# Antibody Fv edits against a Salmonella autotransporter-associated repeat protein

The target is an autotransporter-associated beta strand repeat-containing protein from *Salmonella enterica*.

Target sequence: MVKSGDDVLTLSGANSYSGGSLISGGTLVATNVEALGTGDVTNNAVLELNTGGTFDNAISGSGQVVKSGDETLTLSGANSYTGGTLISG

Starting Fv, numbered sequentially along each chain: VH: QVQLVQSGAEVKKPGASVKVSCKAFGYTFTDFSIHWVRQAPGQGLEWVGWINPRYGITNYAQKFQGRVTMTRDTSISTAYMELSRLRSDDTAVYYCARFGYSDEDQDIWGQGTMVTVSS VL: DIQMTQSPSSVSASVGDRVTIACRASESILFLLNWYQQRPGKAPQLLIYAANTLESGVPSRFSGSGSGTDFTLTINSLQPEDFATYYCQQDFNFPYTFGGGTKLEIK

All structures here are predicted, and every binding outcome is computed from them rather than measured.

## Trial 1: heavy Arg50, Lys55 and Asn101

The heavy chain takes arginine in place of Trp50, lysine in place of Tyr55 and asparagine in place of Tyr101. Trp50 rests on target Val46, and Tyr101 on target Ser4 and Gly5. Tyr55 hydrogen-bonds to target Glu48 and covers target Val66, Leu86 and Ser88.

The predicted outcome is a loss of affinity, so the starting design remains the parent sequence. Arg50 hydrogen-bonds to target Gln64 and Asn101 to the target Gly5 backbone, but Lys55 only grazes the surface, and heavy Phe99 loses a backbone bond to target Asp6. Lost aromatic packing is a plausible cause.

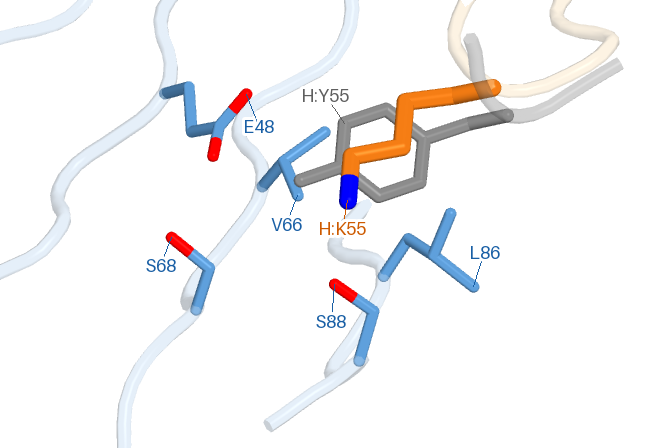
Lysine (orange) in place of heavy Tyr55 (gray), with target Glu48, Val66 and Leu86 (blue). Only one of the repeated predictions is pictured each time, with dashes for its possible hydrogen bonds; some don't hold up in repeat predictions, and the text doesn't count them.

## Trial 2: light Tyr32

The edit is tyrosine in place of light Leu32, which lies against target Val2 from CDR-L1.

There is reason to expect much weaker binding, and the edit is dropped. The complex cannot be modelled reliably, so crowding by the larger ring is only a guess.

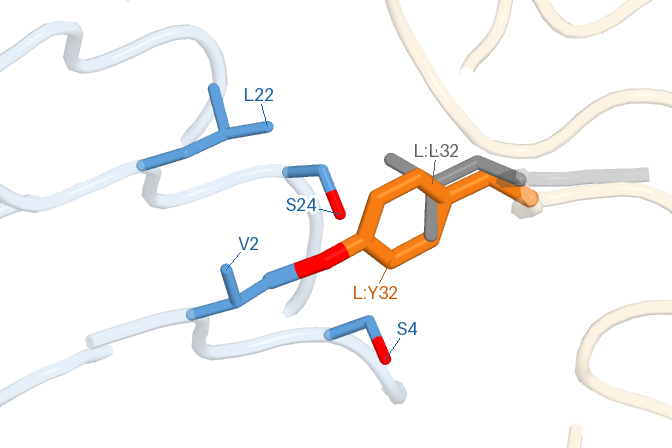
Tyrosine in place of light Leu32, with target Val2, Ser4, Leu22 and Ser24.

## Trial 3: heavy His55 and His99

Histidine goes in place of both heavy Tyr55, the partner of target Glu48, and heavy Phe99, whose backbone hydrogen-bonds to target Asp6.

This binder is predicted to perform like the parent sequence, which stays. His55 keeps the Glu48 bond and touches target Val66, though it no longer covers target Leu86 or Ser88. His99 keeps the backbone bonds. A smaller hydrogen-bonding ring apparently suffices at heavy 55.

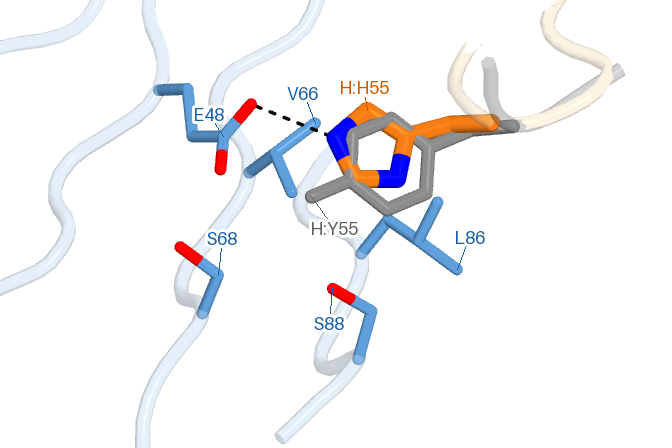
Histidine in place of heavy Tyr55, with target Glu48, Val66 and Leu86.

## Trial 4: heavy Phe35, Tyr98 and Met99

The heavy chain takes phenylalanine in place of His35, tyrosine in place of Arg98 and methionine in place of Phe99. His35 and the Phe99 backbone hydrogen-bond to target Asp6, which Arg98 only brushes.

Following these edits, predicted binding is essentially unaltered, and none is kept. Phe35 cannot supply the histidine's bond, but heavy Trp50 gains one to Asp6, perhaps compensating. Met99 retains both backbone bonds, suggesting that the main chain matters most there.

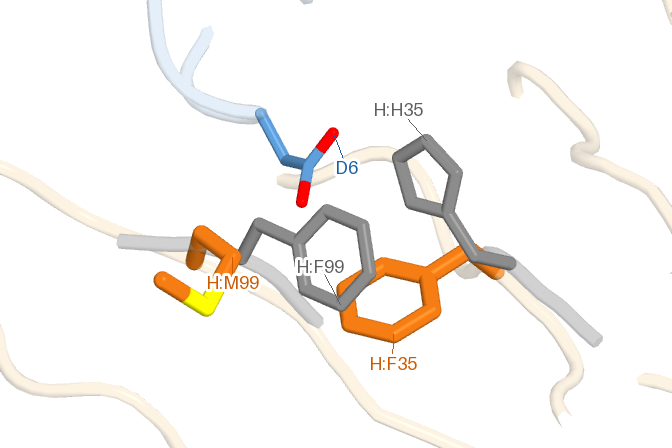
Methionine in place of heavy Phe99 and phenylalanine in place of heavy His35, with target Asp6.

## Trial 5: heavy Tyr31 and Asp55, light Tyr91

Tyrosine goes in place of heavy Asp31 and light Asp91, which make backbone hydrogen bonds with target Val8 and Ser24, respectively. Aspartate goes in place of heavy Tyr55, beside target Glu48.

Judged against the parent sequence, the modelled hold is far looser, and the edits are discarded. No dependable structure emerges. Repulsion between Asp55 and Glu48 is plausible, but either new tyrosine could also contribute.

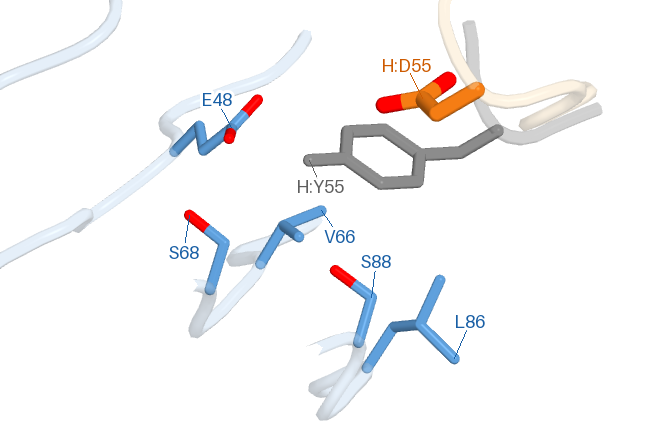
Aspartate in place of heavy Tyr55, with target Glu48, Val66 and Leu86.

## Trial 6: heavy Ser101

This trial puts serine in place of heavy Tyr101, a CDR-H3 residue lying over target Ser4 and Gly5.

The prediction is no appreciable change in affinity, and tyrosine stays. Ser101 trades the ring's packing for a hydrogen bond to the Gly5 backbone. Glycine leaves its backbone accessible, which may let a small polar residue serve equally well.

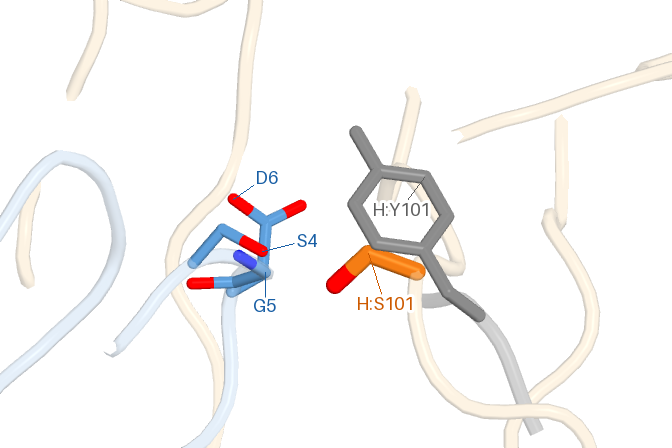
Serine in place of heavy Tyr101, with target Ser4, Gly5 and Asp6.

## Trial 7: heavy Arg33 and Asn55, light Leu93

The edits are arginine in place of heavy Ser33, asparagine in place of heavy Tyr55 and leucine in place of light Asn93. Ser33 sits against target Asp6, bonded backbone to backbone, and Tyr55 covers the patch around target Glu48. Asn93 touches target Asn44 and hydrogen-bonds to target Ser62.

These edits are expected to make binding much weaker, and the parent sequence stands. Without a trustworthy model of the complex, contacts cannot say which is responsible.

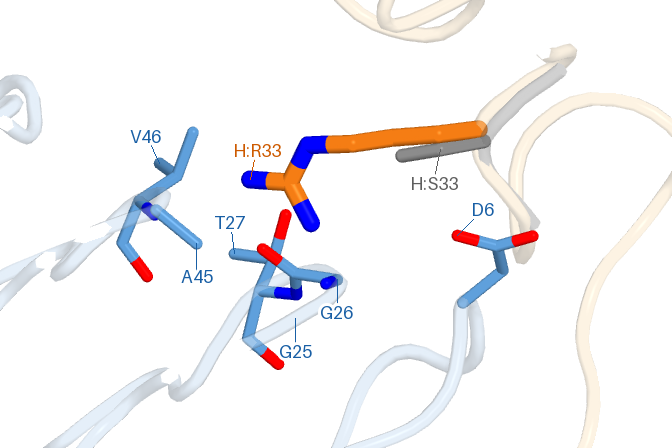
Arginine in place of heavy Ser33, overlaid on the parent's pose, with target Asp6, Gly25, Gly26 and Thr27.

## Trial 8: light Thr92

The edit is threonine in place of light Phe92, which rests on target Leu22 and makes a backbone hydrogen bond to target Asn44.

In prediction, the binder bearing threonine matches the parent sequence, and it is not adopted. The Leu22 packing goes while the backbone bond survives, so the aromatic ring seems dispensable.

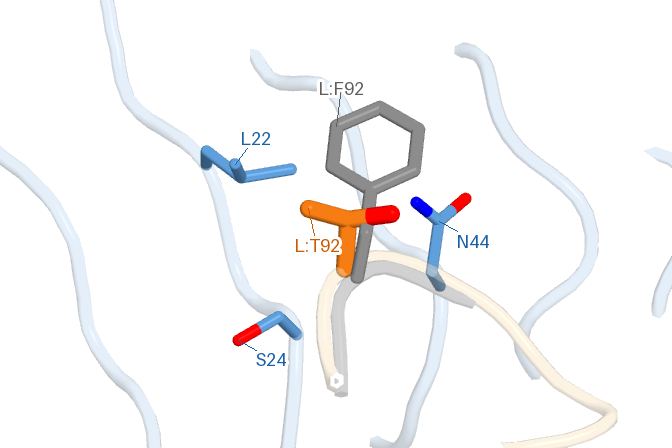
Threonine in place of light Phe92, with target Leu22, Ser24 and Asn44.

## Trial 9: heavy Arg31, light Ile30 and Ala33

Arginine goes in place of heavy Asp31, whose backbone pairs with target Val8. The light chain takes isoleucine in place of Leu30, which skims target Leu22, and alanine in place of Leu33, which has no lasting target contact.

After these edits, computed binding is about the same, and none is carried forward. Arg31 keeps the pairing and adds a bond to the Val8 backbone, Ile30 remains marginal, and Ala33 stays off the target. Charge reversal at heavy 31 is probably tolerated because the pairing uses the main chain.

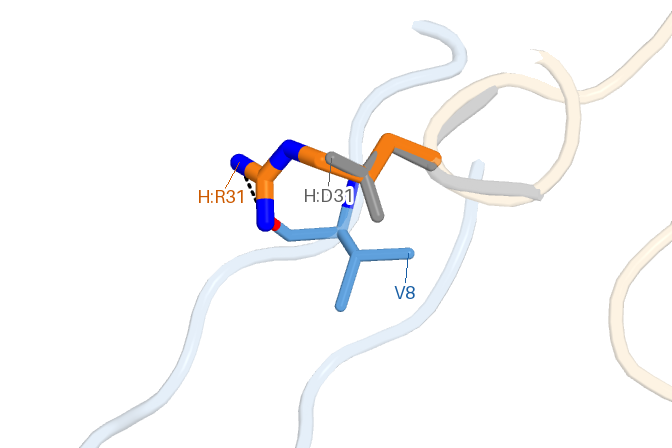
Arginine in place of heavy Asp31, with target Val8.

## Trial 10: heavy Arg33

Arginine in place of heavy Ser33, the close neighbor of target Asp6, is now the only edit.

The predicted hold is far looser than that of the parent sequence, so serine stays. No reliable pose results, but a long side chain probably lacks room where the two backbones meet. This edit alone could account for trial 7, though that does not clear the other two.

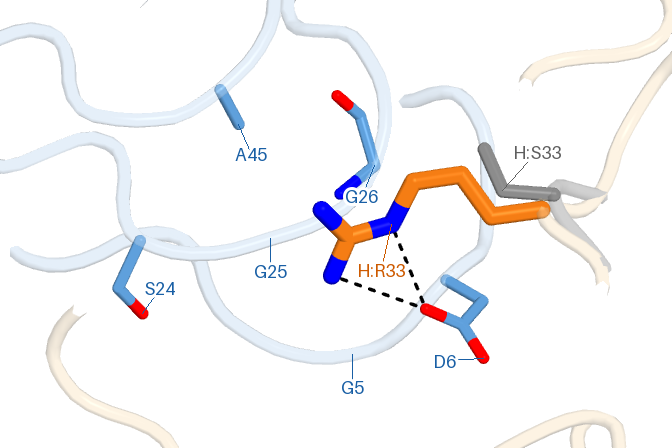
Arginine in place of heavy Ser33, with target Asp6, Ser24, Gly25 and Gly26.

## Trial 11: heavy His50

This trial puts histidine in place of heavy Trp50, the CDR-H2 residue against target Val46.

The predicted outcome is a gain of affinity, and the variant becomes the parent sequence. His50 makes no persistent target contact, and heavy Ile57 loses its packing on target Leu86. The contacts do not explain the gain.

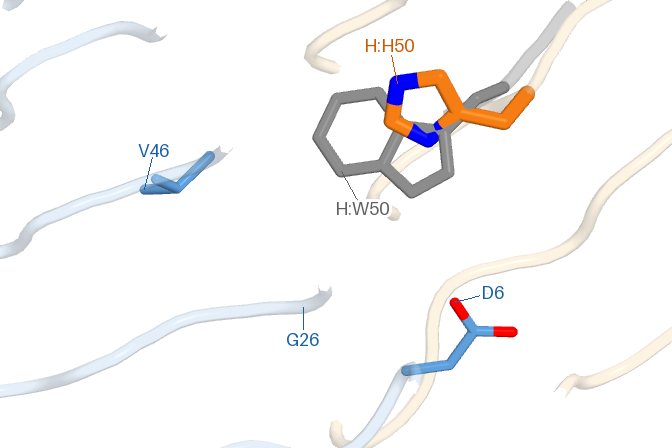
Histidine in place of heavy Trp50, with target Asp6, Gly26 and Val46.

## Trial 12: heavy Thr53, light Ile92 and Ile93

Threonine goes in place of heavy Pro53, which has no regular target contact. Isoleucine goes in place of both light Phe92, which meets target Leu22 and Asn44, and light Asn93, which meets target Asn44 and Ser62.

There is reason to expect stronger binding, and all three edits enter the parent sequence. Ile92 preserves both contacts, while Ile93 stays on Asn44 without the Ser62 bond. Thr53 remains off the target, but neighboring heavy Arg54 now leans on target Val8. The branched side chains may fit CDR-L3 better, or removing proline may relax CDR-H2; the trial cannot separate these effects.

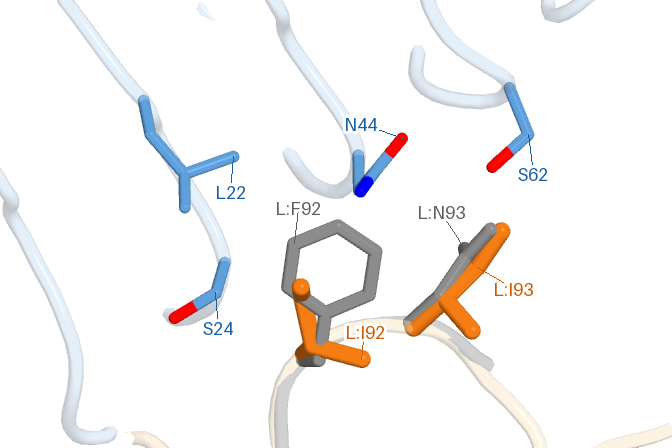
Isoleucine in place of light Phe92 and Asn93, with target Leu22, Ser24, Asn44 and Ser62.

## Trial 13: heavy Tyr52, light Gln91

The edits are tyrosine in place of heavy Asn52, which hydrogen-bonds to target Thr27, and glutamine in place of light Asp91, whose backbone bonds to target Ser24.

This binder is predicted to underperform the parent sequence and is set aside. Gln91 keeps its bond. Tyr52 spreads over target Gly26, Ala45 and Val46 but gives up the Thr27 bond, and heavy Arg54 loses packing on target Val8 and Thr27. The new packing may not repay those losses, although the glutamine could share the blame.

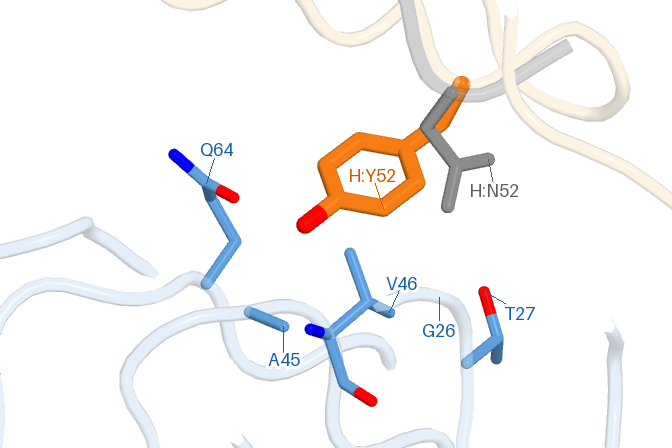
Tyrosine in place of heavy Asn52, with target Gly26, Thr27, Ala45 and Val46.

## Trial 14: light Tyr32

Tyrosine in place of light Leu32 is tried on the current parent sequence, where leucine still touches target Val2.

Following the edit, predicted binding is reduced, and leucine stays. Tyr32 reaches target Val2, Ser4, Leu22 and Ser24, so wider contact need not mean a better fit. Together with trial 2, this suggests that the site accommodates the bulkier, more polar ring poorly.

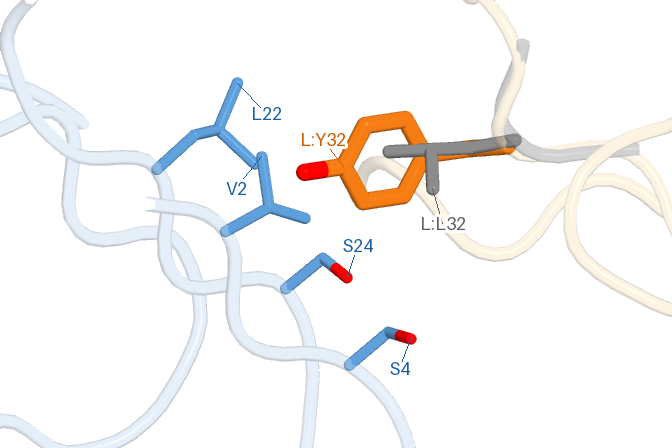
Tyrosine in place of light Leu32, with target Val2, Ser4, Leu22 and Ser24.

## Trial 15: heavy Trp50, light Ile30

Tryptophan returns in place of heavy His50, which lacks a stable target contact, and isoleucine goes in place of light Leu30, at the edge of target Leu22.

Judged against the parent sequence, the modelled hold is firmer, and both edits are kept. Trp50 only brushes target Asp6, Gly26 and Val46, Ile30 only grazes Leu22, and heavy Arg54 loses packing on target Val8 and Thr27. These contacts leave the gain unexplained. Given trial 11, the preference at heavy 50 may depend on the surrounding sequence, or Ile30 may supply the benefit.

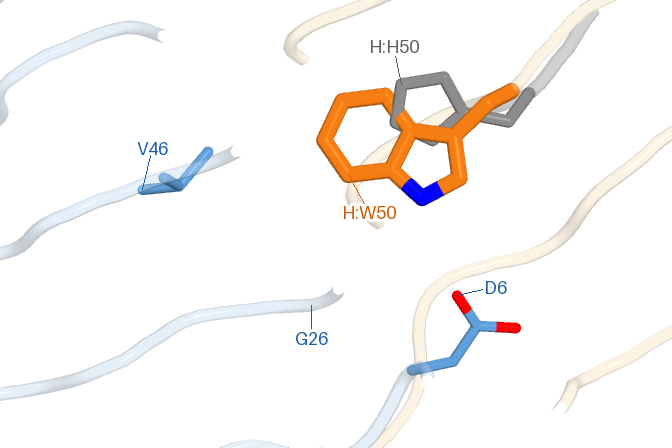
Tryptophan in place of heavy His50, with target Asp6, Gly26 and Val46.

## The final design: heavy Thr53, light Ile30, Ile92 and Ile93

The trial 15 design is the best overall and is predicted to bind far better than the start.

Final sequence: VH: QVQLVQSGAEVKKPGASVKVSCKAFGYTFTDFSIHWVRQAPGQGLEWVGWINTRYGITNYAQKFQGRVTMTRDTSISTAYMELSRLRSDDTAVYYCARFGYSDEDQDIWGQGTMVTVSS VL: DIQMTQSPSSVSASVGDRVTIACRASESIIFLLNWYQQRPGKAPQLLIYAANTLESGVPSRFSGSGSGTDFTLTINSLQPEDFATYYCQQDIIFPYTFGGGTKLEIK

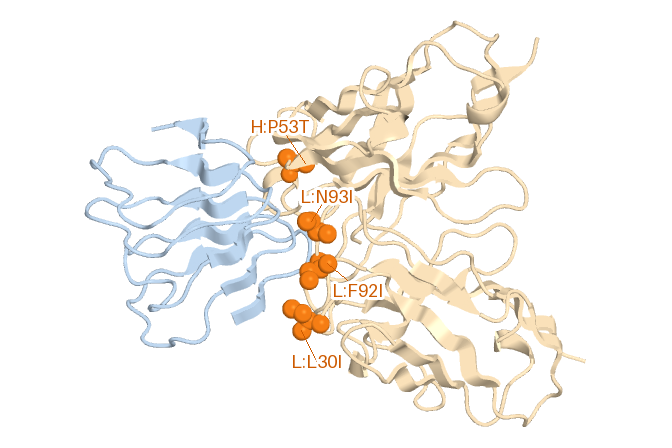
The final complex, with the target pale blue, the binder pale orange and side chains that differ from the start as orange spheres.

## What this target wants from a binder

The predictions favor a heavy chain that closely surrounds target Asp6, using His35 and the backbones of positions 33 and 99. Small serine suits heavy 33. Heavy 31, 35, 99 and 101 tolerate other side chains in at least some combinations. In CDR-H2, the favored arrangement has heavy Asn52 bonded to target Thr27, heavy Arg54 in a salt bridge with target Glu48, and a hydrogen-bonding ring at heavy 55, tyrosine or histidine, over target Glu48 and Val66. Heavy 50 shows no fixed preference between tryptophan and histidine.

On the light chain, the predictions favor aliphatic side chains: Leu32 against target Val2, and Ile92 and Ile93 against target Leu22 and Asn44, though that pair is only tested alongside heavy Thr53. Backbone bonds from light 91 and 92 to target Ser24 and Asn44 persist in the best design.

The clearest things to avoid are arginine at heavy 33 and tyrosine at light 32, each predicted to weaken binding on its own. Lysine, aspartate or asparagine at heavy 55 and tyrosine at heavy 52 are also suspect, with evidence only from combined edits.